# Substitutions in a minibinder against CbiX2

The target, CbiX2 from Candidatus Methanoplasma termitum (possibly one domain): MVVGHGSRLPYNKETVTFQADQLTKMGYENVRCAFNEFDEPTVESVFNEMISQDVDEIIVLPLFISLGAHLKNDIPKKIRLADWISEDSLVHDGRSITVRYAAPIGSDPRLTDVIAEKIMGRWQA

The starting 75-residue binder: SEAERVAELMDELGEDMRQLLDNLIDMAVRSGPEIRRRIFAVQEELLYGFAGFDDEPVELVMAELRRRYEERAAQ

This is the structural model for those sequences.
């Protein structure tokens, strides 16, 4: 599940949707988009749907460079994790499901390379 | 107040995003006008695309980033 903030403007949804499509093309299965505010589907609705499926693991990926205190508290509640845990298991209909909460992008040097290319000129794609 | 609004918006971004935007200010100080303009454009794109900010929050944060640029560009 790829999570964006959501916005009344289209840009966040476009960004999140593009990355989810790319992950699907790379071979990742059951890649879903979800939004914390303003947009649908919501984090809660997608998470509950995925729990109802025949899956062993749900990976929640926050598509953020970083999270402020508000979102750090808000997103874990919606995926049934304590705000200090990155992984836990739950039982649904006798099945054990592992929920993993990935770190945001953070200080990845590959992001720096992308930014530098935009600064030095338009992407040639 | 506007200052409190900006502080709340900056806090919502989280540490790594704030550090990235701040590092771009330092790069802008060392750059010519063309590159500086592109740096401000990139900061704005990050706010719209990753933070999911609407026009008003983007305007407020960009005004703060420009003000910090001017402070650092002065000796």
């Amino acid at each position: 599940m790829v999570v964006g903030h959501g916005s009344r403007l289209p840009y966040n949804k476009e960004t999140v949707t593009f990355q989810a499509d790319q992950l699907t093309k790379m071979g990742y299965e059951n890649v879903r988009c979800a939004f914390n505010e303003f947009d649908e589907p919501t984090v809660e609705s997608v998470f509950n749907e995925m729990i109802s499926q025949d899956v062993d693991e749900i990976i929640v990926l926050p598509l953020f460079i970083s999270l402020g205190a508000h979102l750090k508290n808000d997103i874990p509640k919606k995926i049934r994790l304590a705000d200090w845990i990155s992984e836990d298991s739950l039982v649904h209909d006798g099945r054990s499901i592992t929920v993993r909460y990935a770190a945001p992008i953070g200080s990845d040097p590959r992001l720096t390379d992308v930014i530098a290319e935009k600064i030095m000129g338009r992407w040639q794609a | 107040s506007e200052a409190e609004r900006v502080a709340e918006l900056m806090d919502e971004l989280g540490e790594d995003m704030r550090q990235l935007l701040d590092n771009l200010i330092d790069m802008a100080v060392r750059s010519g006008p063309e590159i500086r303009r592109r740096i401000f454009a990139v900061q704005e794109e990050l706010l719209y695309g990753f933070a999911g900010f609407d026009d008003e929050p983007v305007e407020l944060v960009m005004a703060e980033l420009r003000r910090r640029y001017e402070e650092r560009a002065a000796q």

The target site combines hydrophobic side chains (Leu63, Ile65, Ile105, Ile115, Ile119) with polar partners, including Asn12, Thr15, Ser66 and Lys118. No binder here has been made or tested; structures and binding effects alike are computed.

Each variant is built on the incumbent, the best design so far, and compared with it. Below, residues belong to the binder unless assigned to the target.

## G14P

Gly14, in the loop between helices 1 and 2, makes a backbone hydrogen bond to target Ser66. Would G14P make the binder better?

Probably not; it looks worse and is dropped. No reliable complex emerges, perhaps because proline restricts the turn and lacks an amide hydrogen.

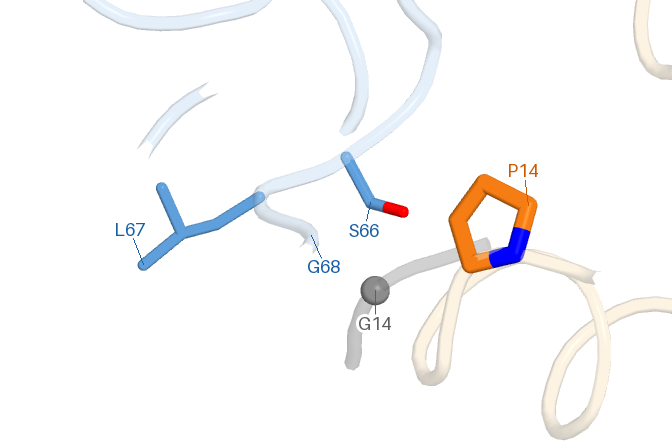
G14P, with the old residue gray, the new orange, and target Ser66, Leu67 and Gly68 blue. The close-ups each come from a single predicted structure, whose polar contacts are dashed; a bond that most other predictions lack is treated as absent in the text.

## Y48G

Tyr48, in helix 3, rests against target Leu9 and Tyr11. If the binder carried Y48G, would binding get stronger?

No, it is predicted to weaken, so Tyr48 stays. The binder's placement becomes uncertain, plausibly because glycine leaves nothing to cover those side chains.

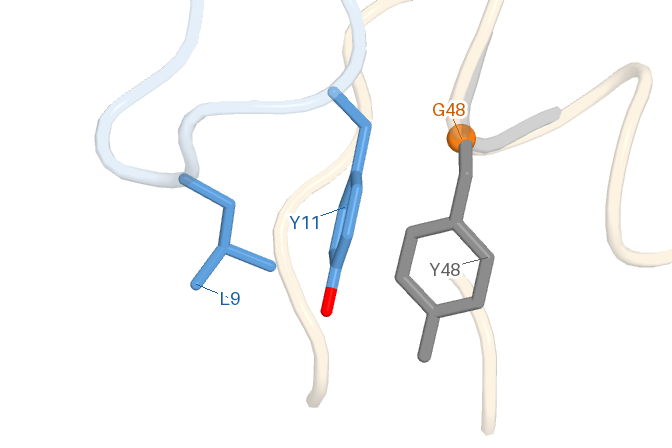
Y48G beside target Leu9 and Tyr11.

## G49R

Gly49, in helix 3, hydrogen-bonds through its backbone to target Asn12. What does G49R do to binding?

It enhances predicted binding, and this variant becomes the incumbent. Arg49 keeps that bond, lies against target Tyr11, hydrogen-bonds to that residue's backbone and to target Thr15, and forms a salt bridge with target Glu14. Elsewhere, Phe50 gains contact with target Thr15, while Glu12 loses target Leu71. The long, charged side chain probably helps by reaching polar partners that glycine cannot.

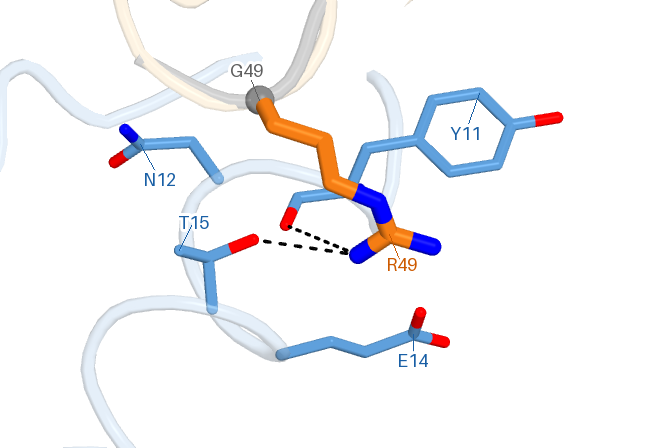
G49R with target Tyr11, Asn12, Glu14 and Thr15.

## D16H

Asp16, in helix 2, touches target Ser66 and Gly106, with a backbone hydrogen bond to the serine. After D16H, does binding go down?

No, it is predicted to stay level, and the incumbent stands. His16 keeps those contacts and hydrogen-bonds to target Ser107. Aspartate also does so in some models, so histidine may add little.

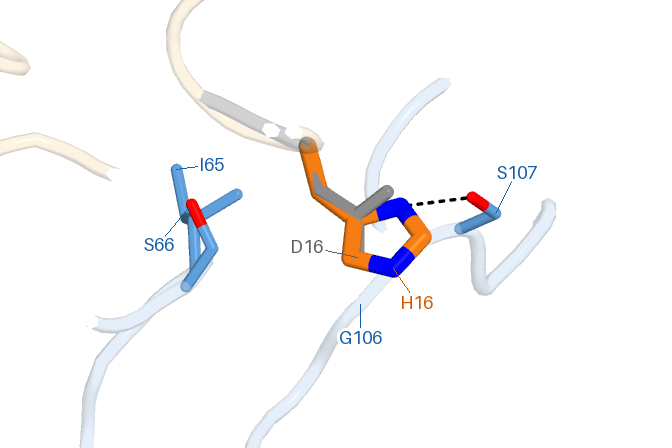
D16H with target Ile65, Ser66, Gly106 and Ser107.

## F50H

Phe50, in helix 3, nestles among target Thr15, Leu63, Ile65 and Ile105. Would F50H improve the binder?

Probably not; it looks worse, so Phe50 remains. Histidine only grazes target Asn12, Thr15, Leu63 and Phe64. Its smaller, polar ring seems poorly suited to this largely hydrophobic patch.

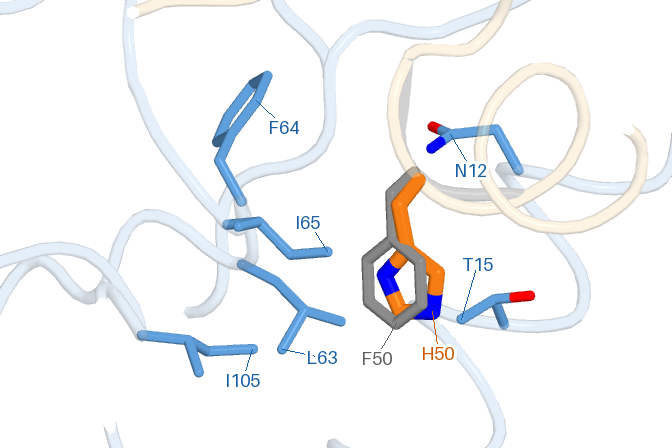
F50H among target Asn12, Thr15, Leu63, Phe64, Ile65 and Ile105.

## D11S

Asp11, in helix 1, just brushes target Gly68. With D11S, would binding strengthen?

No, predicted binding stays about the same, and the substitution is not kept. Serine makes the same faint contact, suggesting that neither side chain contributes much.

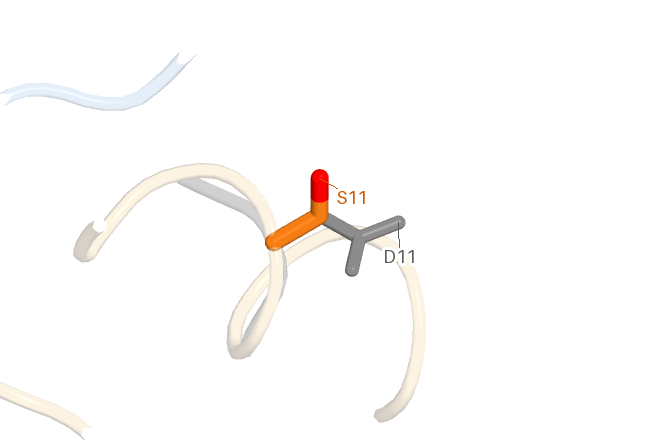
D11S, with no target residue near enough to draw.

## M17F

Met17, in helix 2, lies against target Ile65 and makes a backbone hydrogen bond to target Ser66. How does M17F affect binding?

Predicted binding improves, giving a new incumbent. Phe17 has the same partners, so the contacts alone do not explain the gain. A rigid ring may cover the isoleucine better than flexible methionine does.

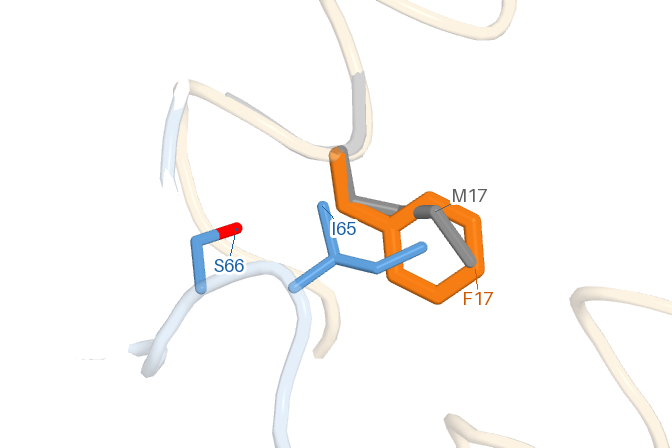
M17F beside target Ile65 and Ser66.

## D16E, A51D and P57D

Asp16 contacts target Ser66, Gly106 and Ser107. Loop residue Ala51 grazes target His5, while Pro57, in helix 4, has no lasting target contact. After these substitutions, does binding fall?

No, it is predicted to rise, and all three are carried forward. Glu16 loses the bond to target Ser107 but keeps the other contacts. Asp51 skims target His5, Ser7 and Asn12, Asp57 finds no steady partner, and Arg49 now also presses against target Thr15. No single substitution can be credited.

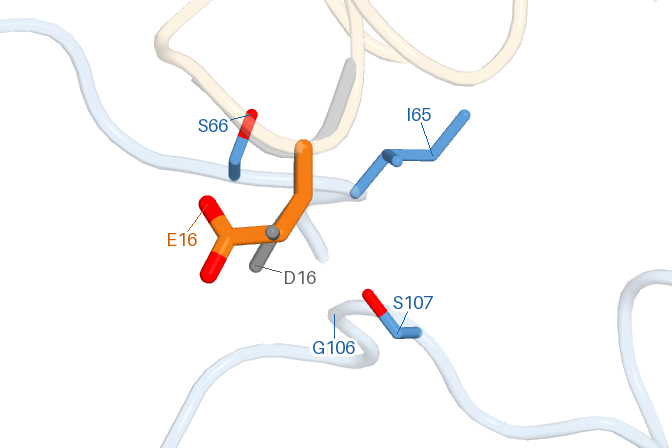
D16E with target Ile65, Ser66, Gly106 and Ser107.

## R30K, S31R and E45A

Arg30 in helix 2 and Ser31 in the following loop lack steady target contacts; Glu45, in helix 3, forms a salt bridge with target Lys118. Would these substitutions make the binder better?

Probably not; the variant looks far worse and is discarded. It cannot be placed reliably. Losing the salt bridge is a plausible cause, though not isolated here.

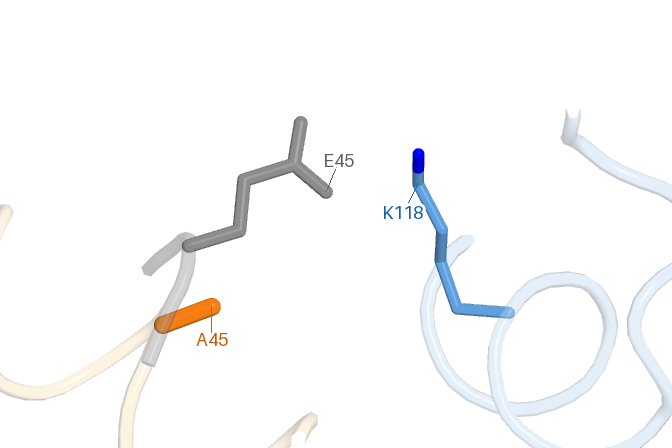
E45A beside target Lys118.

## I35E

Ile35, in helix 3, lightly touches target Ile119. If the binder carried I35E, would it bind more tightly?

No, predicted binding weakens greatly, so Ile35 stays. No convincing complex forms in the model. A charge may be costly beside this hydrophobic surface, or may disturb the binder's own packing.

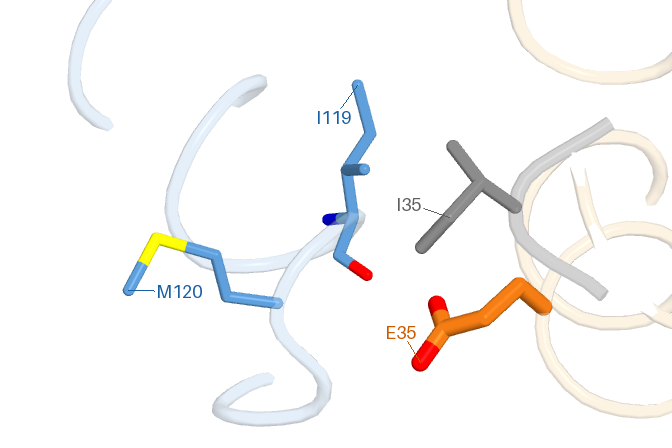
I35E near target Ile119 and Met120.

## R30K

Arg30 has no regular partner on the target. What does R30K do alone?

It leaves predicted binding essentially unchanged and is not adopted. Lysine keeps the charge and likewise has no partner. The earlier triple variant's loss therefore probably involves S31R or E45A.

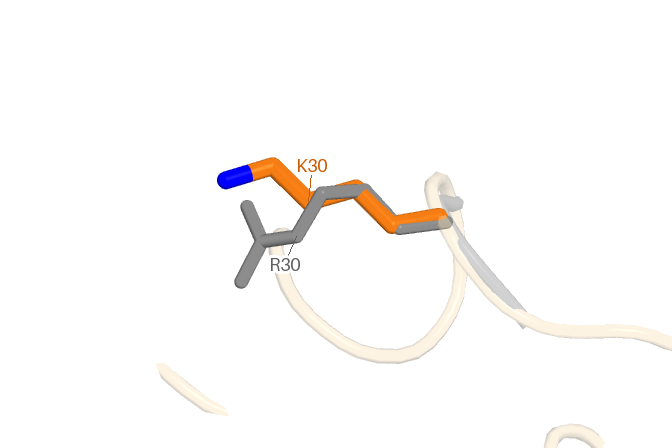
R30K, with no target residue close enough to show.

## D22M

Asp22, in helix 2, makes no sustained target contact. After D22M, does binding go down?

Yes, sharply in the prediction, and the incumbent stands. The bound arrangement becomes uncertain, which target contacts do not explain. The aspartate might support the binder's own fold.

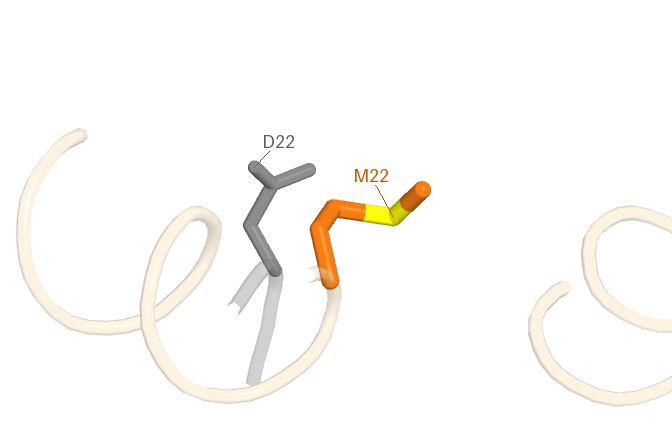
D22M, with no target residue within drawing range.

## A41S, Q43M and E44R

Ala41, Gln43 and Glu44 sit in helix 3 without steadily engaging the target. Would these substitutions improve the binder?

Probably not; it looks much worse, and none is kept. The new residues also lack steady contacts, while Arg49 shifts its packing from target Thr15 to target Tyr11. That hardly explains so large a loss; an indirect effect on the helix is possible.

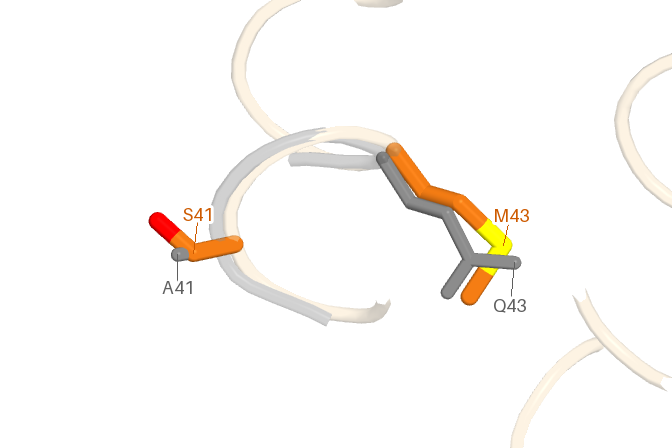
A41S and Q43M, with no target residue near enough to appear.

## R38M, V42I and D54A

In helix 3, Arg38 leans on target Ile119 and hydrogen-bonds to its backbone, while Val42 meets target Ile115 and Lys118. Loop residue Asp54 grazes target Leu9. With these substitutions, would binding get stronger?

No, it is expected to weaken greatly, and the variant is dropped. Its position on the target is unresolved. Methionine cannot reproduce arginine's side-chain hydrogen bonding, and isoleucine may crowd the interface, but the effects cannot be separated.

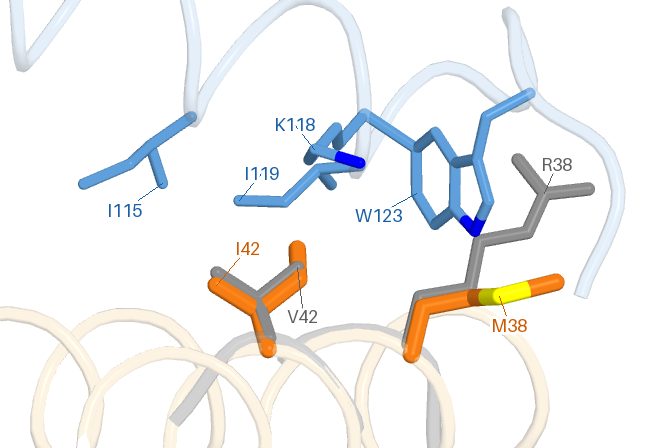
V42I and R38M with target Ile115, Lys118, Ile119 and Trp123.

## G14Q, M27V and I35L

Gly14 bonds through its backbone to target Ser66; Met27, in helix 2, and Ile35 both brush target Ile119. What do these substitutions do to binding?

They severely impair predicted binding and are rejected. No dependable complex emerges. Together with G14P, this hints that the turn needs glycine, although the other substitutions may contribute.

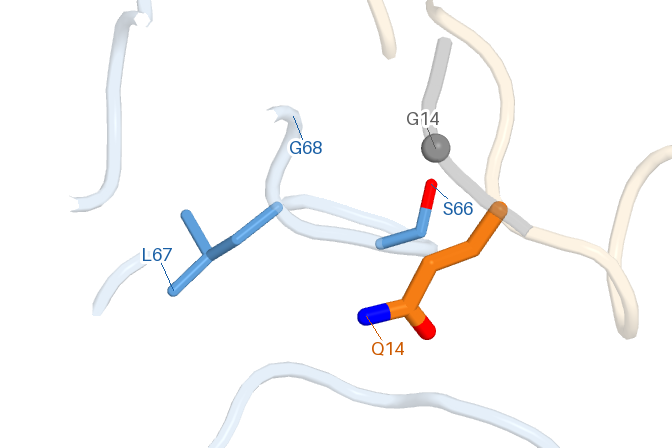
G14Q beside target Ser66, Leu67 and Gly68.

## F17V, L24W and I39M

Phe17 covers target Ile65 and bonds to target Ser66. Leu24, in helix 2, skims target Ile115 and Ile119, and Ile39, in helix 3, rests on the latter. After these substitutions, does binding drop?

Yes, predicted binding drops steeply, so the incumbent remains. The model finds no trustworthy placement. Valine may be too short or tryptophan too bulky, but neither is tried alone.

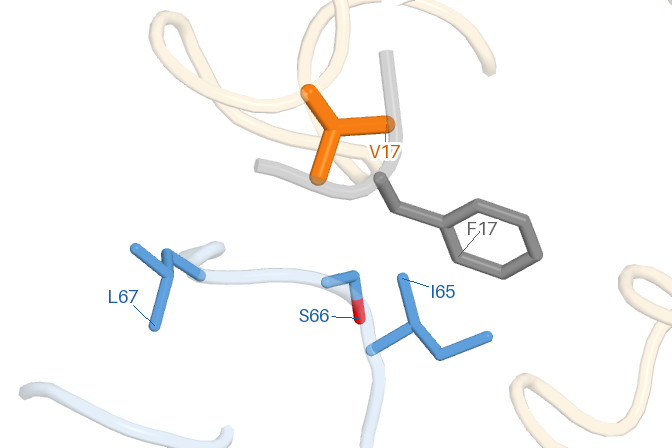
F17V with target Ile65, Ser66 and Leu67.

## E15N, Y48L and R49Y

Glu15, in helix 2, just reaches target Ser66. Tyr48 covers target Leu9 and Tyr11, and Arg49 hydrogen-bonds to target Asn12 and Thr15. Would this variant be better?

Probably not; it looks far worse and is set aside. Its docking is uncertain. Replacing two neighboring interface side chains may be responsible, consistent with Y48G and G49R.

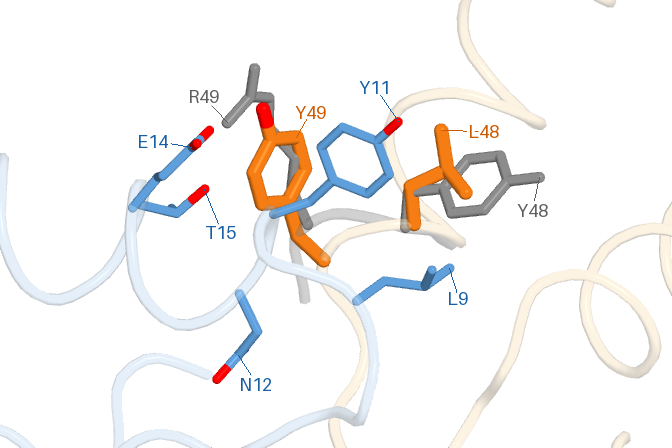
R49Y and Y48L laid onto the earlier design's pose, with target Leu9, Tyr11, Asn12, Glu14 and Thr15.

## Q19E

Gln19, in helix 2, has no persistent target contact. If the binder carried Q19E, would binding strengthen?

No, predicted binding stays about level, and Gln19 is retained. Glutamate also remains outside the interface, which probably explains why its charge is tolerated.

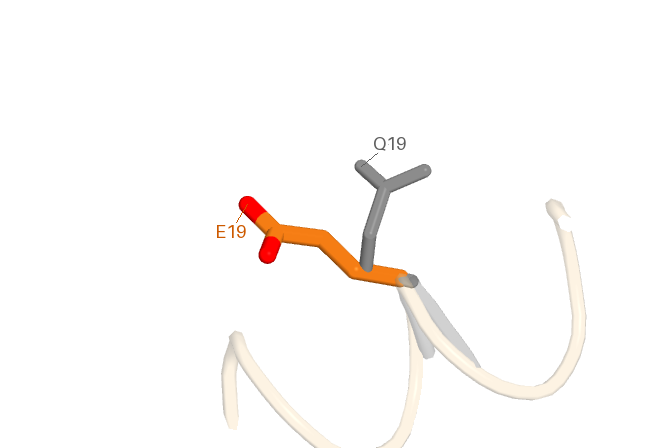
Q19E, with no target residue close enough to draw.

## L13K, E45Y and R49I

Leu13, in helix 1, bonds through its backbone to target Ser66. Glu45 pairs with target Lys118, and Arg49 with target Asn12 and Thr15. How do these substitutions affect binding?

They greatly impair predicted binding and are not kept. No credible bound arrangement appears. Losing both a salt bridge and arginine's side-chain hydrogen bond could explain this, though L13K may also matter.

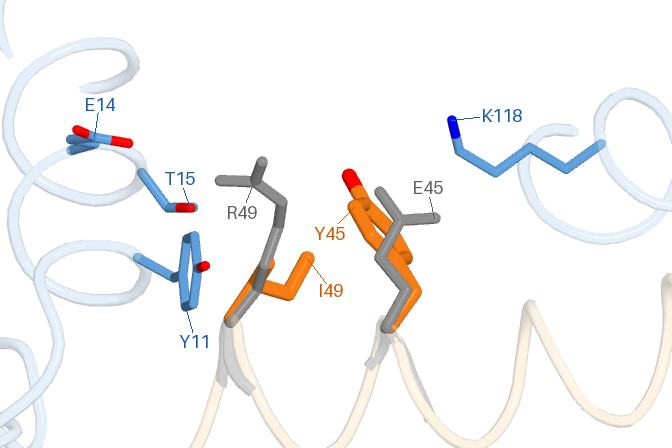
R49I and E45Y with target Tyr11, Glu14, Thr15 and Lys118.

## What the target wants from a binder

The best design carries D16E, M17F, G49R, A51D and P57D: SEAERVAELMDELGEEFRQLLDNLIDMAVRSGPEIRRRIFAVQEELLYRFDGFDDEDVELVMAELRRRYEERAAQ

It is predicted to be far better than the start, with moderate confidence in its interface.

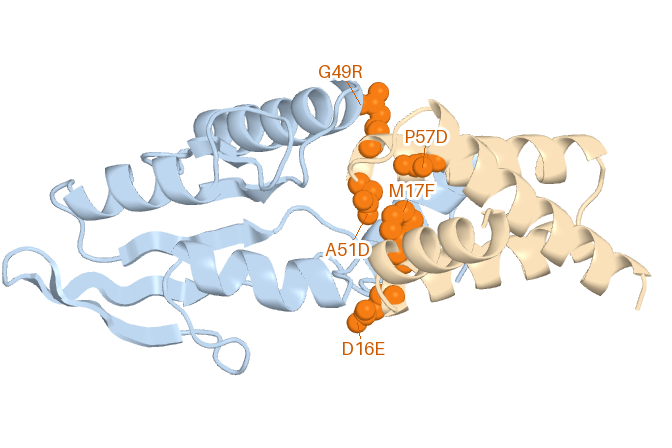
The final complex, with the target pale blue, the binder pale orange and the changed side chains as orange spheres.

The predictions favor phenylalanine at positions 17 and 50 around target Ile65, tyrosine at 48 against target Leu9 and Tyr11, and arginine at 49. Single substitutions support each choice. Arg49's hydrogen bonds to target Asn12 and Thr15 persist in the final model, whereas its salt bridge does not.

They also favor glycine at 14, within a stretch whose backbone holds target Ser66 and Gly68. Leu20, Ile39, Val42 and Leu46 supply hydrophobic contacts, Arg38 bonds to the backbone of target Ile119, and Glu45 pairs with target Lys118, though none is varied alone. Glu16, Asp51 and Asp57 are supported only as a group.

The predictions argue against proline at 14, glutamate at 35, removing the side chain at 48 and a polar ring at 50. They also favor keeping Asp22 and the trio of Ala41, Gln43 and Glu44, even though these make no steady contact with the target.